# Nanobody swaps against a DUF3293 domain-containing protein

The target is a DUF3293 domain-containing protein from Betaproteobacteria.

Target sequence: MRAQEVFGDLYQETSYRACLGKSYVDFRVSERSRDQSWFFGNRFVTSWAFISGENPKSIRLTERENEARSRMLLRYLKVINMKYLLGLGIPDSDNWPVESGFFVLNISSIEASRIGRKFRQNAILFFRVLKPVELVWLV

Starting nanobody, numbered sequentially along the chain: QLQLVESGGGLVQAGGSMRLSCAASGSIINSLMGWHRQAPGKQRELVAAILEEDTYYDDSVKGRFTISRDNTKNTVYLQMNSLKVEDTAVYYCARADIYDRSQNPYWGQGTQVTVSS

In silico complex, binder last:
């Protein structure tokens, strides 16, 4: 509850970018995509979660510390054989740093939440086809 | 072995209506079900999809096509109204199980829909 009051607006005021090689797709919390064909048509992605290992508990770390945490998260995703896209959390204002993270594909909200808690995150984003992008609080 | 069997295709005049059916060999309650179509010389494209009570329609068919399902019969329907010559294609039923890490949909064999002017 208290983390939601302090950081809730930050998540609402952030664009979450999925990197697709030379192009990208941006998402926002509560967004309903009018065209979801990209995710389940030719790609057959039925869900994703955006998970970052950076700035755990919303406590800002150094760039070097955050790079190490992002590498640990990536290693973990590979160990559990999850497919992913590279991603960024890009705040609307300069008051918070851009965070690196991953769009973990075809994952359940329960599994995604376990990963977010393992990396001490206050929240993750979760998407299921035909639903709006959801902010899932882990605290 | 999961199977999807489409039926209901055929020849129809422009402005007419047609209903496609897709019978699944197992429960579809927790599955993303969809209709795709492939016109001659074109890539297969998503036409409509349904998961639980949520639906999606391609802009080219909105207001003319309706996807629905009957969970007791494990069947998905595509009601096609105000058909146009441009709707001529092979229509495929597709199934994707939610959170399937393989990302492999199941496809039916397709049913031909031909709209004559």

Every structure and effect on binding described here is computed, not measured.

## Trial 1: tyrosine in place of both Asp54 and Arg101

Two charged binder residues become aromatic. Asp54, in CDR2, forms salt bridges with the target's Arg128 and Lys131 and touches its Leu130. Arg101, in CDR3, pairs with target Glu111 and rests against Met82.

The variant ranks about level with the start, which remains the parent for further swaps. It docks differently: Tyr54 hydrogen-bonds to target Arg34 and touches Trp38 and Leu130, while Tyr101 meets target Ser47, Ile107 and Ser108. These contacts may offset the lost salt bridges.

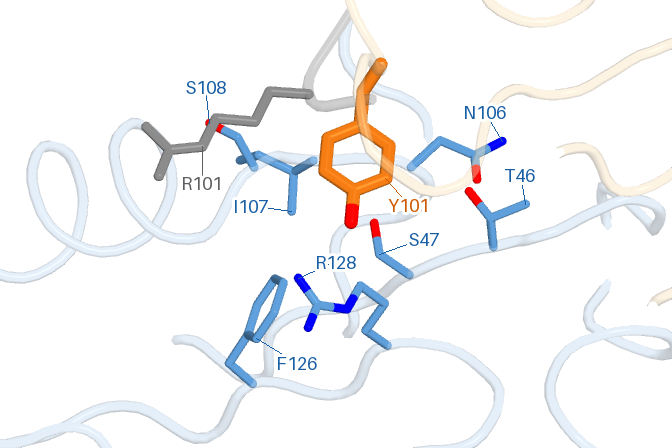
Tyrosine (orange) in place of Arg101 (gray) near target Ser47, Ile107 and Ser108 (blue), with the old binder laid onto the new pose. These views use one predicted model apiece and draw its polar contacts as dashes; the description keeps to bonds found in a majority of the models.

## Trial 2: aspartate in place of Leu51

Leu51, in CDR2, lies against the target's Arg128. Putting aspartate here brings a large predicted loss. No reliable pose emerges, but a short carboxylate may be costly to bury where leucine fits, even beside an arginine.

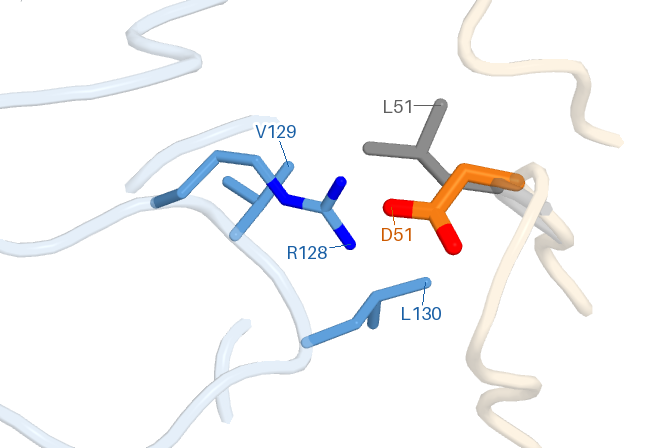
Aspartate in place of Leu51, overlaid on the parent's pose near target Arg128, Val129 and Leu130.

## Trial 3: tyrosine in place of Glu52

The binder's Glu52 forms a salt bridge with target Arg128. With tyrosine in its place, the design ranks worse than the parent. The complex cannot be modelled with confidence, though losing the charge pair is a plausible cause.

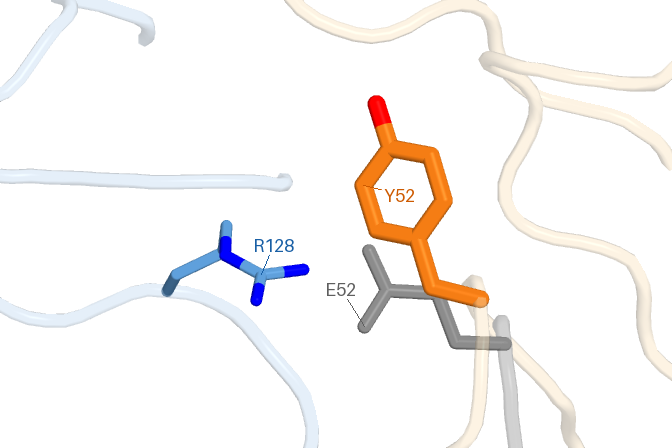
Tyrosine in place of Glu52, with target Arg128.

## Trial 4: tyrosine in place of Leu32

Leu32, in CDR1, touches two hydrophobic target residues, Phe40 and Val129. Tyrosine here is predicted to destabilize the complex severely. Its contacts are uncertain, but a rigid ring with a polar tip may fit this patch poorly.

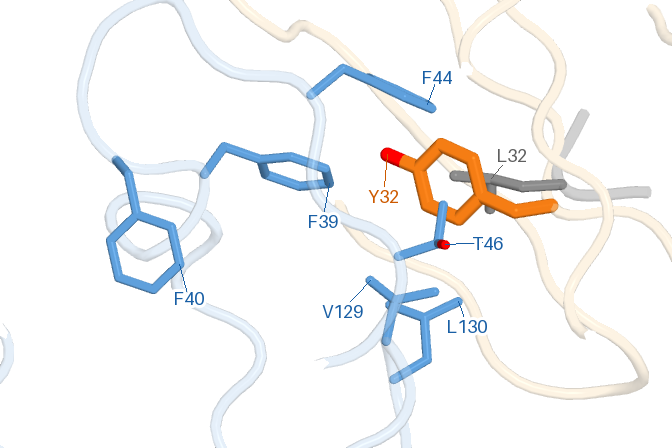
Tyrosine in place of Leu32, with target Phe40, Phe44 and Val129.

## Trial 5: asparagine in place of Ile98, leucine in place of Asp100

One CDR3 position turns polar and another nonpolar. Ile98 contacts target Thr46, and Asp100 makes a backbone hydrogen bond to target Asn106. Together the swaps are expected to reduce affinity. There is no dependable pose, and either lost packing at 98 or lost charge at 100 could be responsible.

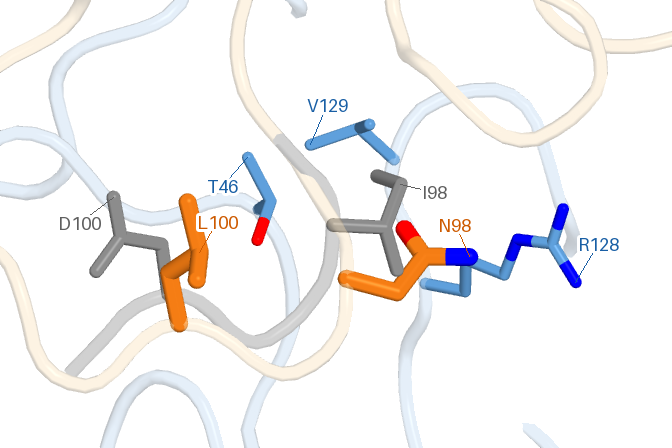
Asparagine in place of Ile98 and leucine in place of Asp100, with target Thr46, Arg128 and Val129.

## Trial 6: tryptophan in place of Leu51

This swap enlarges the binder's Leu51, which sits against target Arg128. The variant ranks far worse and yields no trustworthy pose. Since aspartate also fares badly here, the position probably suits a nonpolar side chain of moderate size.

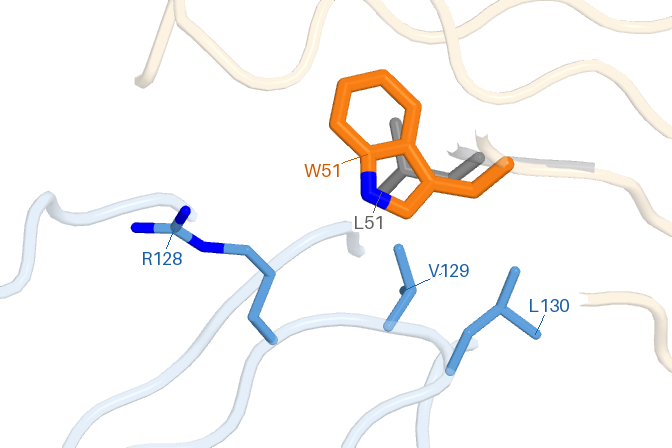
Tryptophan in place of Leu51, with target Arg128, Val129 and Leu130.

## Trial 7: tryptophan in place of Asp54, phenylalanine in place of Asp100

Two binder acids give way to aromatics. Asp54 pairs with target Arg128 and Lys131, while Asp100 has its backbone bond to target Asn106. The predicted loss is large, and the binder's placement is unresolved. Lost charge or added bulk could explain it, but the two swaps cannot be judged separately.

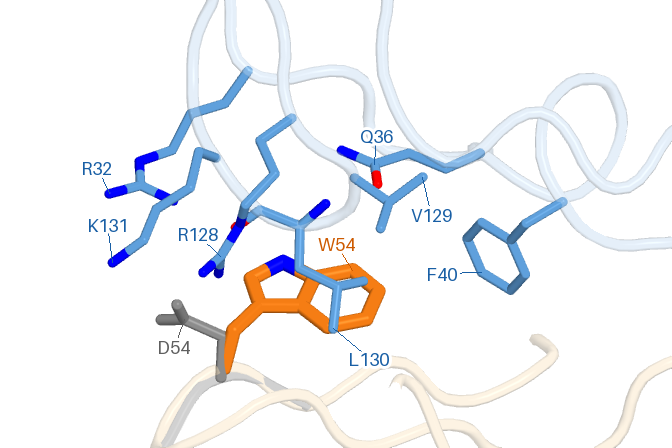
Tryptophan in place of Asp54, overlaid on the parent's pose near target Arg128, Leu130 and Lys131.

## Trial 8: glutamine in place of Glu52, tyrosine in place of Arg101

Both swaps neutralize one side of a salt bridge: Glu52 pairs with target Arg128, and Arg101 with target Glu111. The combination is predicted to diminish binding. No firm pose results, although the outcome agrees with trial 3 in suggesting that the charge at 52 is useful.

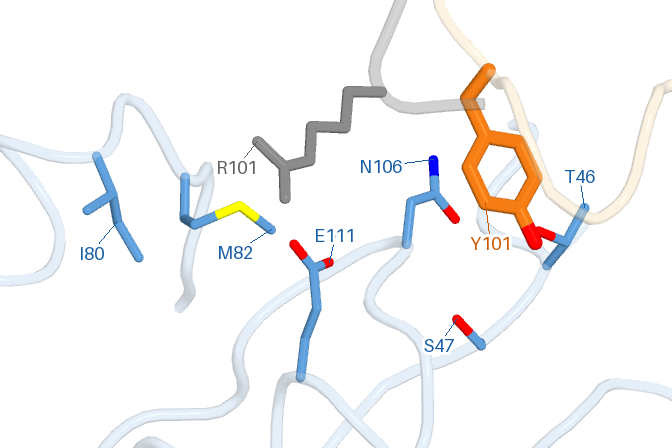
Tyrosine in place of Arg101, overlaid on the parent's pose near target Met82 and Glu111.

## Trial 9: leucine in place of Ile98, aspartate in place of Ser102

In CDR3, Ile98 touches target Thr46, while Ser102 has no lasting contact with the target. Swapping in leucine and aspartate gives a large predicted gain, and this variant becomes the parent.

Leu98 now lies against target Arg128, and Asp102 finds no consistent partner. Leucine branches farther from the backbone than isoleucine, which may help it reach the arginine. An indirect effect of Asp102 on the loop is also possible.

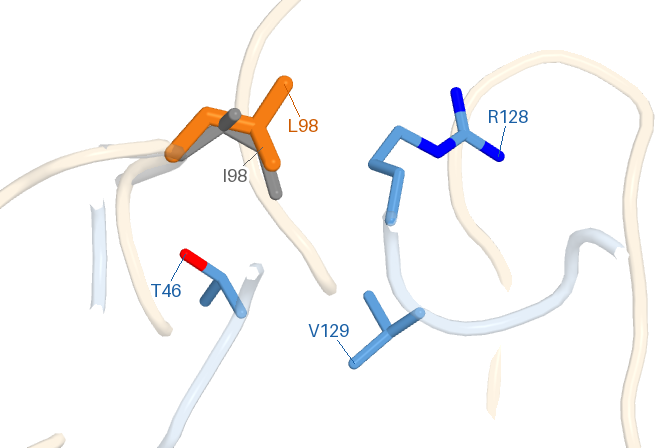
Leucine in place of Ile98, with target Thr46, Arg128 and Val129.

## Trial 10: methionine in place of Ala96, asparagine in place of Asp100

In the new parent, Ala96 contacts target Phe44 and Asp100 only grazes target Asn106. Lengthening the first and neutralizing the second is expected to reduce affinity sharply.

The pose shifts. Met96 touches target Thr46 and Val129, with a backbone hydrogen bond to the former, while Asn100 holds no stable contact. Binder His36, Tyr56 and Gln103 pick up target Phe44, Trp38 and Lys83, respectively. However, target Arg128 loses its salt bridges to binder Glu52 and Asp54 and its contact with Leu98, which probably outweighs those additions.

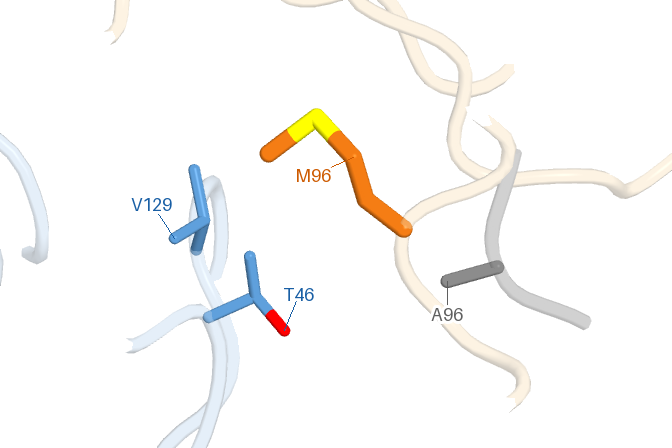
Methionine in place of Ala96 near target Thr46 and Val129, with the old binder laid onto the new pose.

## Trial 11: serine in place of Asp102, phenylalanine in place of Gln103

Neither Asp102 nor Gln103 in CDR3 engages the target consistently. Restoring serine and introducing phenylalanine is predicted to boost binding, and both swaps are carried forward.

Phe103 settles against the target's Val45, Lys83, Leu105 and Asn106, and framework Trp107 gains contact with target Phe44. The ring plausibly covers a partly hydrophobic patch that glutamine leaves unused, though it is not tested alone. Aspartate at 102 appears dispensable in this setting.

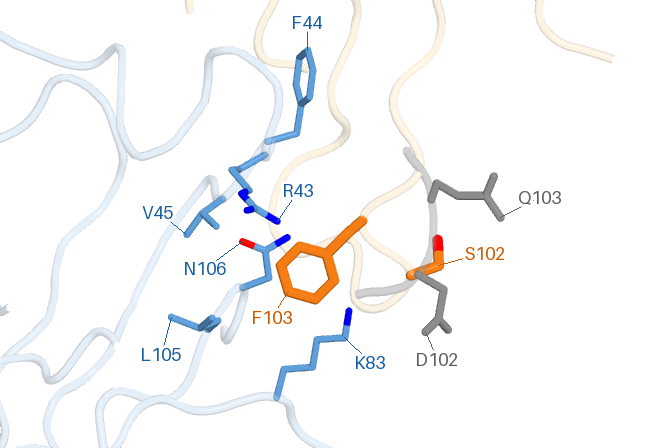
Phenylalanine in place of Gln103 and serine in place of Asp102, with target Val45, Lys83, Leu105 and Asn106.

## Trial 12: phenylalanine in place of both Tyr99 and Asp100

The binder's Tyr99 makes a backbone hydrogen bond to target Thr46 and nestles among Ser47, Asn106, Ile107, Ser108 and Phe126. Binder Asp100 has a backbone bond to target Asn106. With phenylalanine at both positions, the design ranks far worse. No convincing pose is available to show whether the missing hydroxyl, the replaced acid or both are at fault.

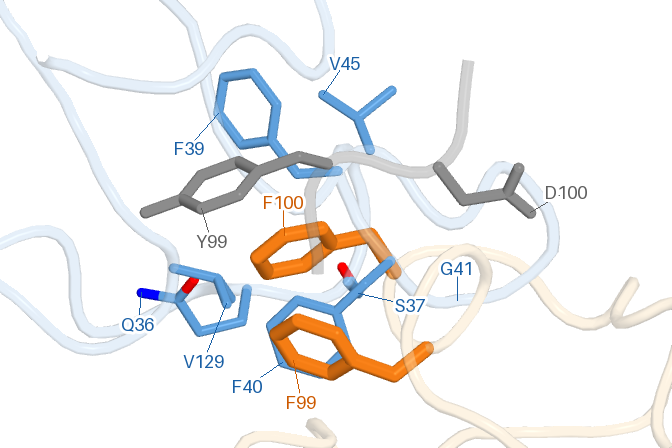
Phenylalanine in place of Tyr99 and Asp100, overlaid on the parent's pose, with target Phe40, Val45 and Val129.

## Trial 13: arginine in place of Leu32

A long, charged side chain replaces binder Leu32, which still touches target Phe40 and Val129. Predicted binding is essentially unchanged, and the parent is kept.

The arginine contacts target Trp38, Phe44 and Val129. Binder Phe103 adds contact with target Arg43 and a backbone-to-backbone hydrogen bond with Phe44. Meanwhile, binder Arg101 loses a hydrogen bond to the backbone of target Ile80, and binder Trp107 leaves Phe44. These changes seem to cancel.

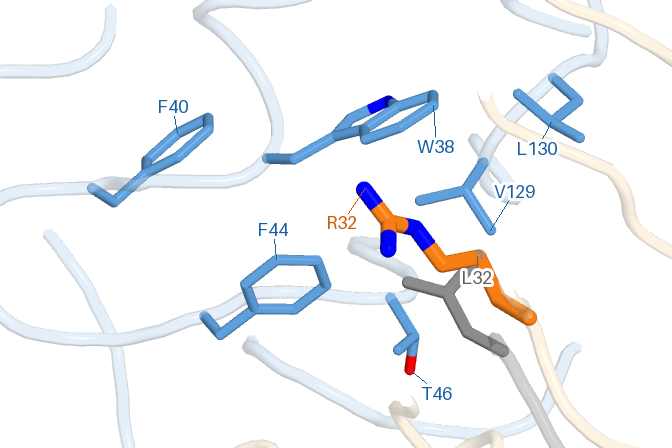
Arginine in place of Leu32, with target Trp38, Phe40, Phe44 and Val129.

## Trial 14: methionine in place of Tyr99, tyrosine in place of Phe103

One CDR3 ring is removed and another gains a hydroxyl. Tyr99 occupies the site around target Ser47, Ile107 and Phe126, while Phe103 covers target Val45, Lys83, Leu105 and Asn106. The pair is predicted to destabilize the complex greatly, leaving the pose uncertain. Methionine may fill the first site poorly, or the hydroxyl may be unwelcome in the second.

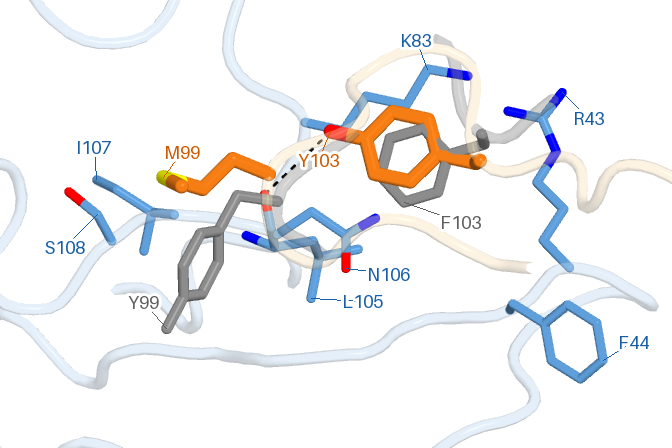
Tyrosine in place of Phe103 and methionine in place of Tyr99, with target Lys83, Leu105, Asn106 and Ile107.

## Trial 15: valine in place of Leu32

This swap shortens binder Leu32, beside target Phe40 and Val129, while keeping it nonpolar. It is expected to enhance affinity, and the variant becomes the parent.

Val32 keeps both contacts and adds target Thr46. Framework Leu46 gains target Gly41, binder Leu51 moves from target Arg128 to Val129 and Lys131, and binder Asp54 gives up its bridge to Arg128. A compact side chain may let the surfaces settle together better. Size is probably not the only factor, since flexible arginine is tolerated where rigid tyrosine is not.

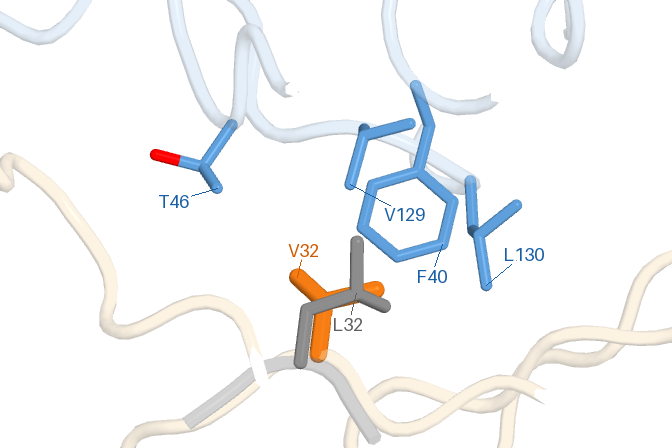
Valine in place of Leu32, with target Phe40, Thr46 and Val129.

## Trial 16: isoleucine in place of Asp54, glutamine in place of Phe103

Binder Asp54 now pairs with the target's Arg32 and Lys131 and touches its Leu130. Phe103 still covers the patch around target Val45 and Leu105. Making the first nonpolar and returning the second to glutamine produces a large predicted loss. The new contacts cannot be assigned reliably, but giving up salt bridges and aromatic packing at once is a likely cause.

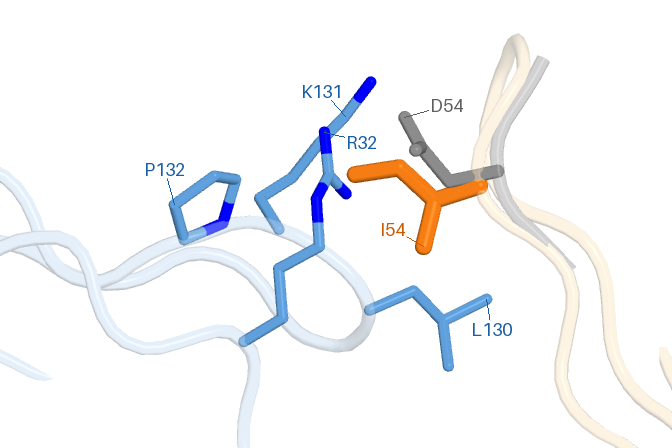
Isoleucine in place of Asp54, overlaid on the parent's pose near target Arg32, Leu130 and Lys131.

## Trial 17: leucine in place of Tyr99

Binder Tyr99 has its backbone bond to target Thr46 and touches Ser47, Asn106, Ile107, Ser108 and Phe126. The leucine variant ranks worse.

Leu99 retains the backbone bond and the contacts with target Ile107 and Ser108 but loses the rest, and binder Leu98 parts from target Arg128. This single swap suggests that tyrosine fills the site more completely and helps position its neighbour.

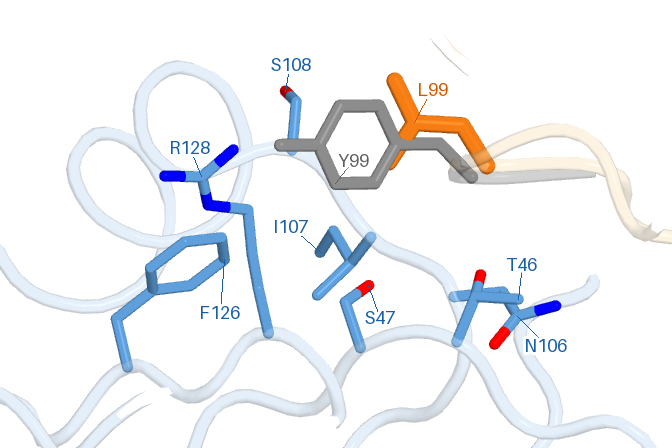
Leucine in place of Tyr99, with target Thr46, Ile107, Ser108 and Phe126.

## Trial 18: glutamine in place of Asp54, histidine in place of Tyr99

Binder Asp54 bridges to target Arg32 and Lys131, while Tyr99 fills the site beside target Thr46 and Phe126. A neutral amide at the first and a smaller ring at the second are predicted to diminish binding substantially.

Gln54 hydrogen-bonds to target Arg32 and still touches Leu130 and Lys131, without the salt bridges. His99 keeps the backbone bond to target Thr46, touches Ile107, Ser108 and Phe126, and adds hydrogen bonds to Ser47 and the Ile107 backbone. Binder Leu51 and Leu98 lose target Lys131 and Arg128, respectively. The added hydrogen bonds apparently do not repay the lost charge pairing and packing.

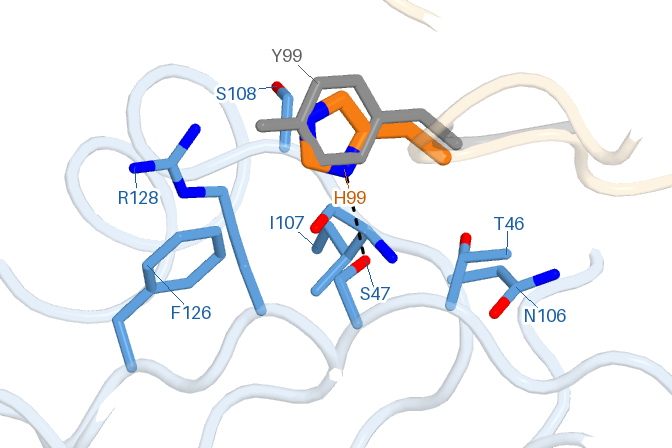
Histidine in place of Tyr99, with target Thr46, Ser47, Ile107 and Phe126.

## Valine in place of Leu32, leucine in place of Ile98, phenylalanine in place of Gln103

The best design overall comes from trial 15 and carries these three swaps, with position 102 back at serine. It ranks far better than the start, and its interface is modelled with confidence.

Final sequence: QLQLVESGGGLVQAGGSMRLSCAASGSIINSVMGWHRQAPGKQRELVAAILEEDTYYDDSVKGRFTISRDNTKNTVYLQMNSLKVEDTAVYYCARADLYDRSFNPYWGQGTQVTVSS

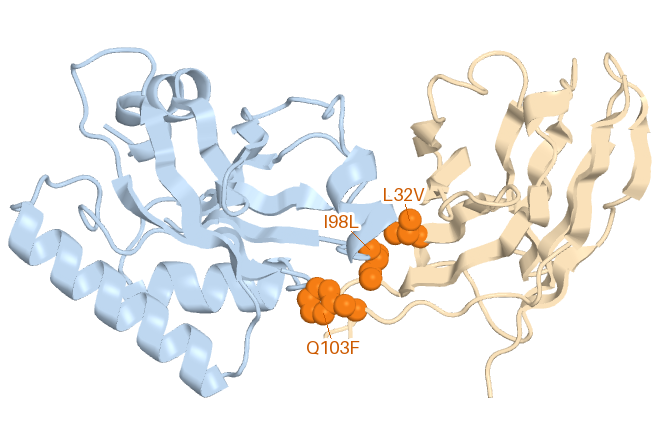
The whole final complex, with the target pale blue, the binder pale orange and the side chains that differ from the start as orange spheres.

## What this target wants from a binder

The predictions favor nonpolar cover over the target's Phe40, Phe44 and Val129. Valine is the best residue tried at binder position 32, and Leu46, Ala49 and Ala96 join it around target Phe40. Binder His36, Pro105 and Trp107 meet target Phe44, while leucine at 51 lies against target Val129 and Lys131.

In CDR3, they favor leucine at 98 against target Arg128, tyrosine at 99 beside target Ile107 and Phe126, and phenylalanine at 103 over target Val45 and Leu105. The preferences at 98 and 103 rest on paired swaps. The best model also matches charges, with binder Glu52 and Asp54 facing the target's cluster of Arg32, Arg128 and Lys131, and binder Arg101 facing target Glu111.

The predictions disfavor tyrosine at 32 or 52, aspartate or tryptophan at 51, and leucine at 99. Every variant that replaces Tyr99 or Asp100 ranks worse, although Asp100 is never changed alone. Replacing Asp54, also tried only in pairs, at best breaks even in a different pose. Overall, the models favor adding well-fitted nonpolar contact while keeping the CDR2 acids and Tyr99.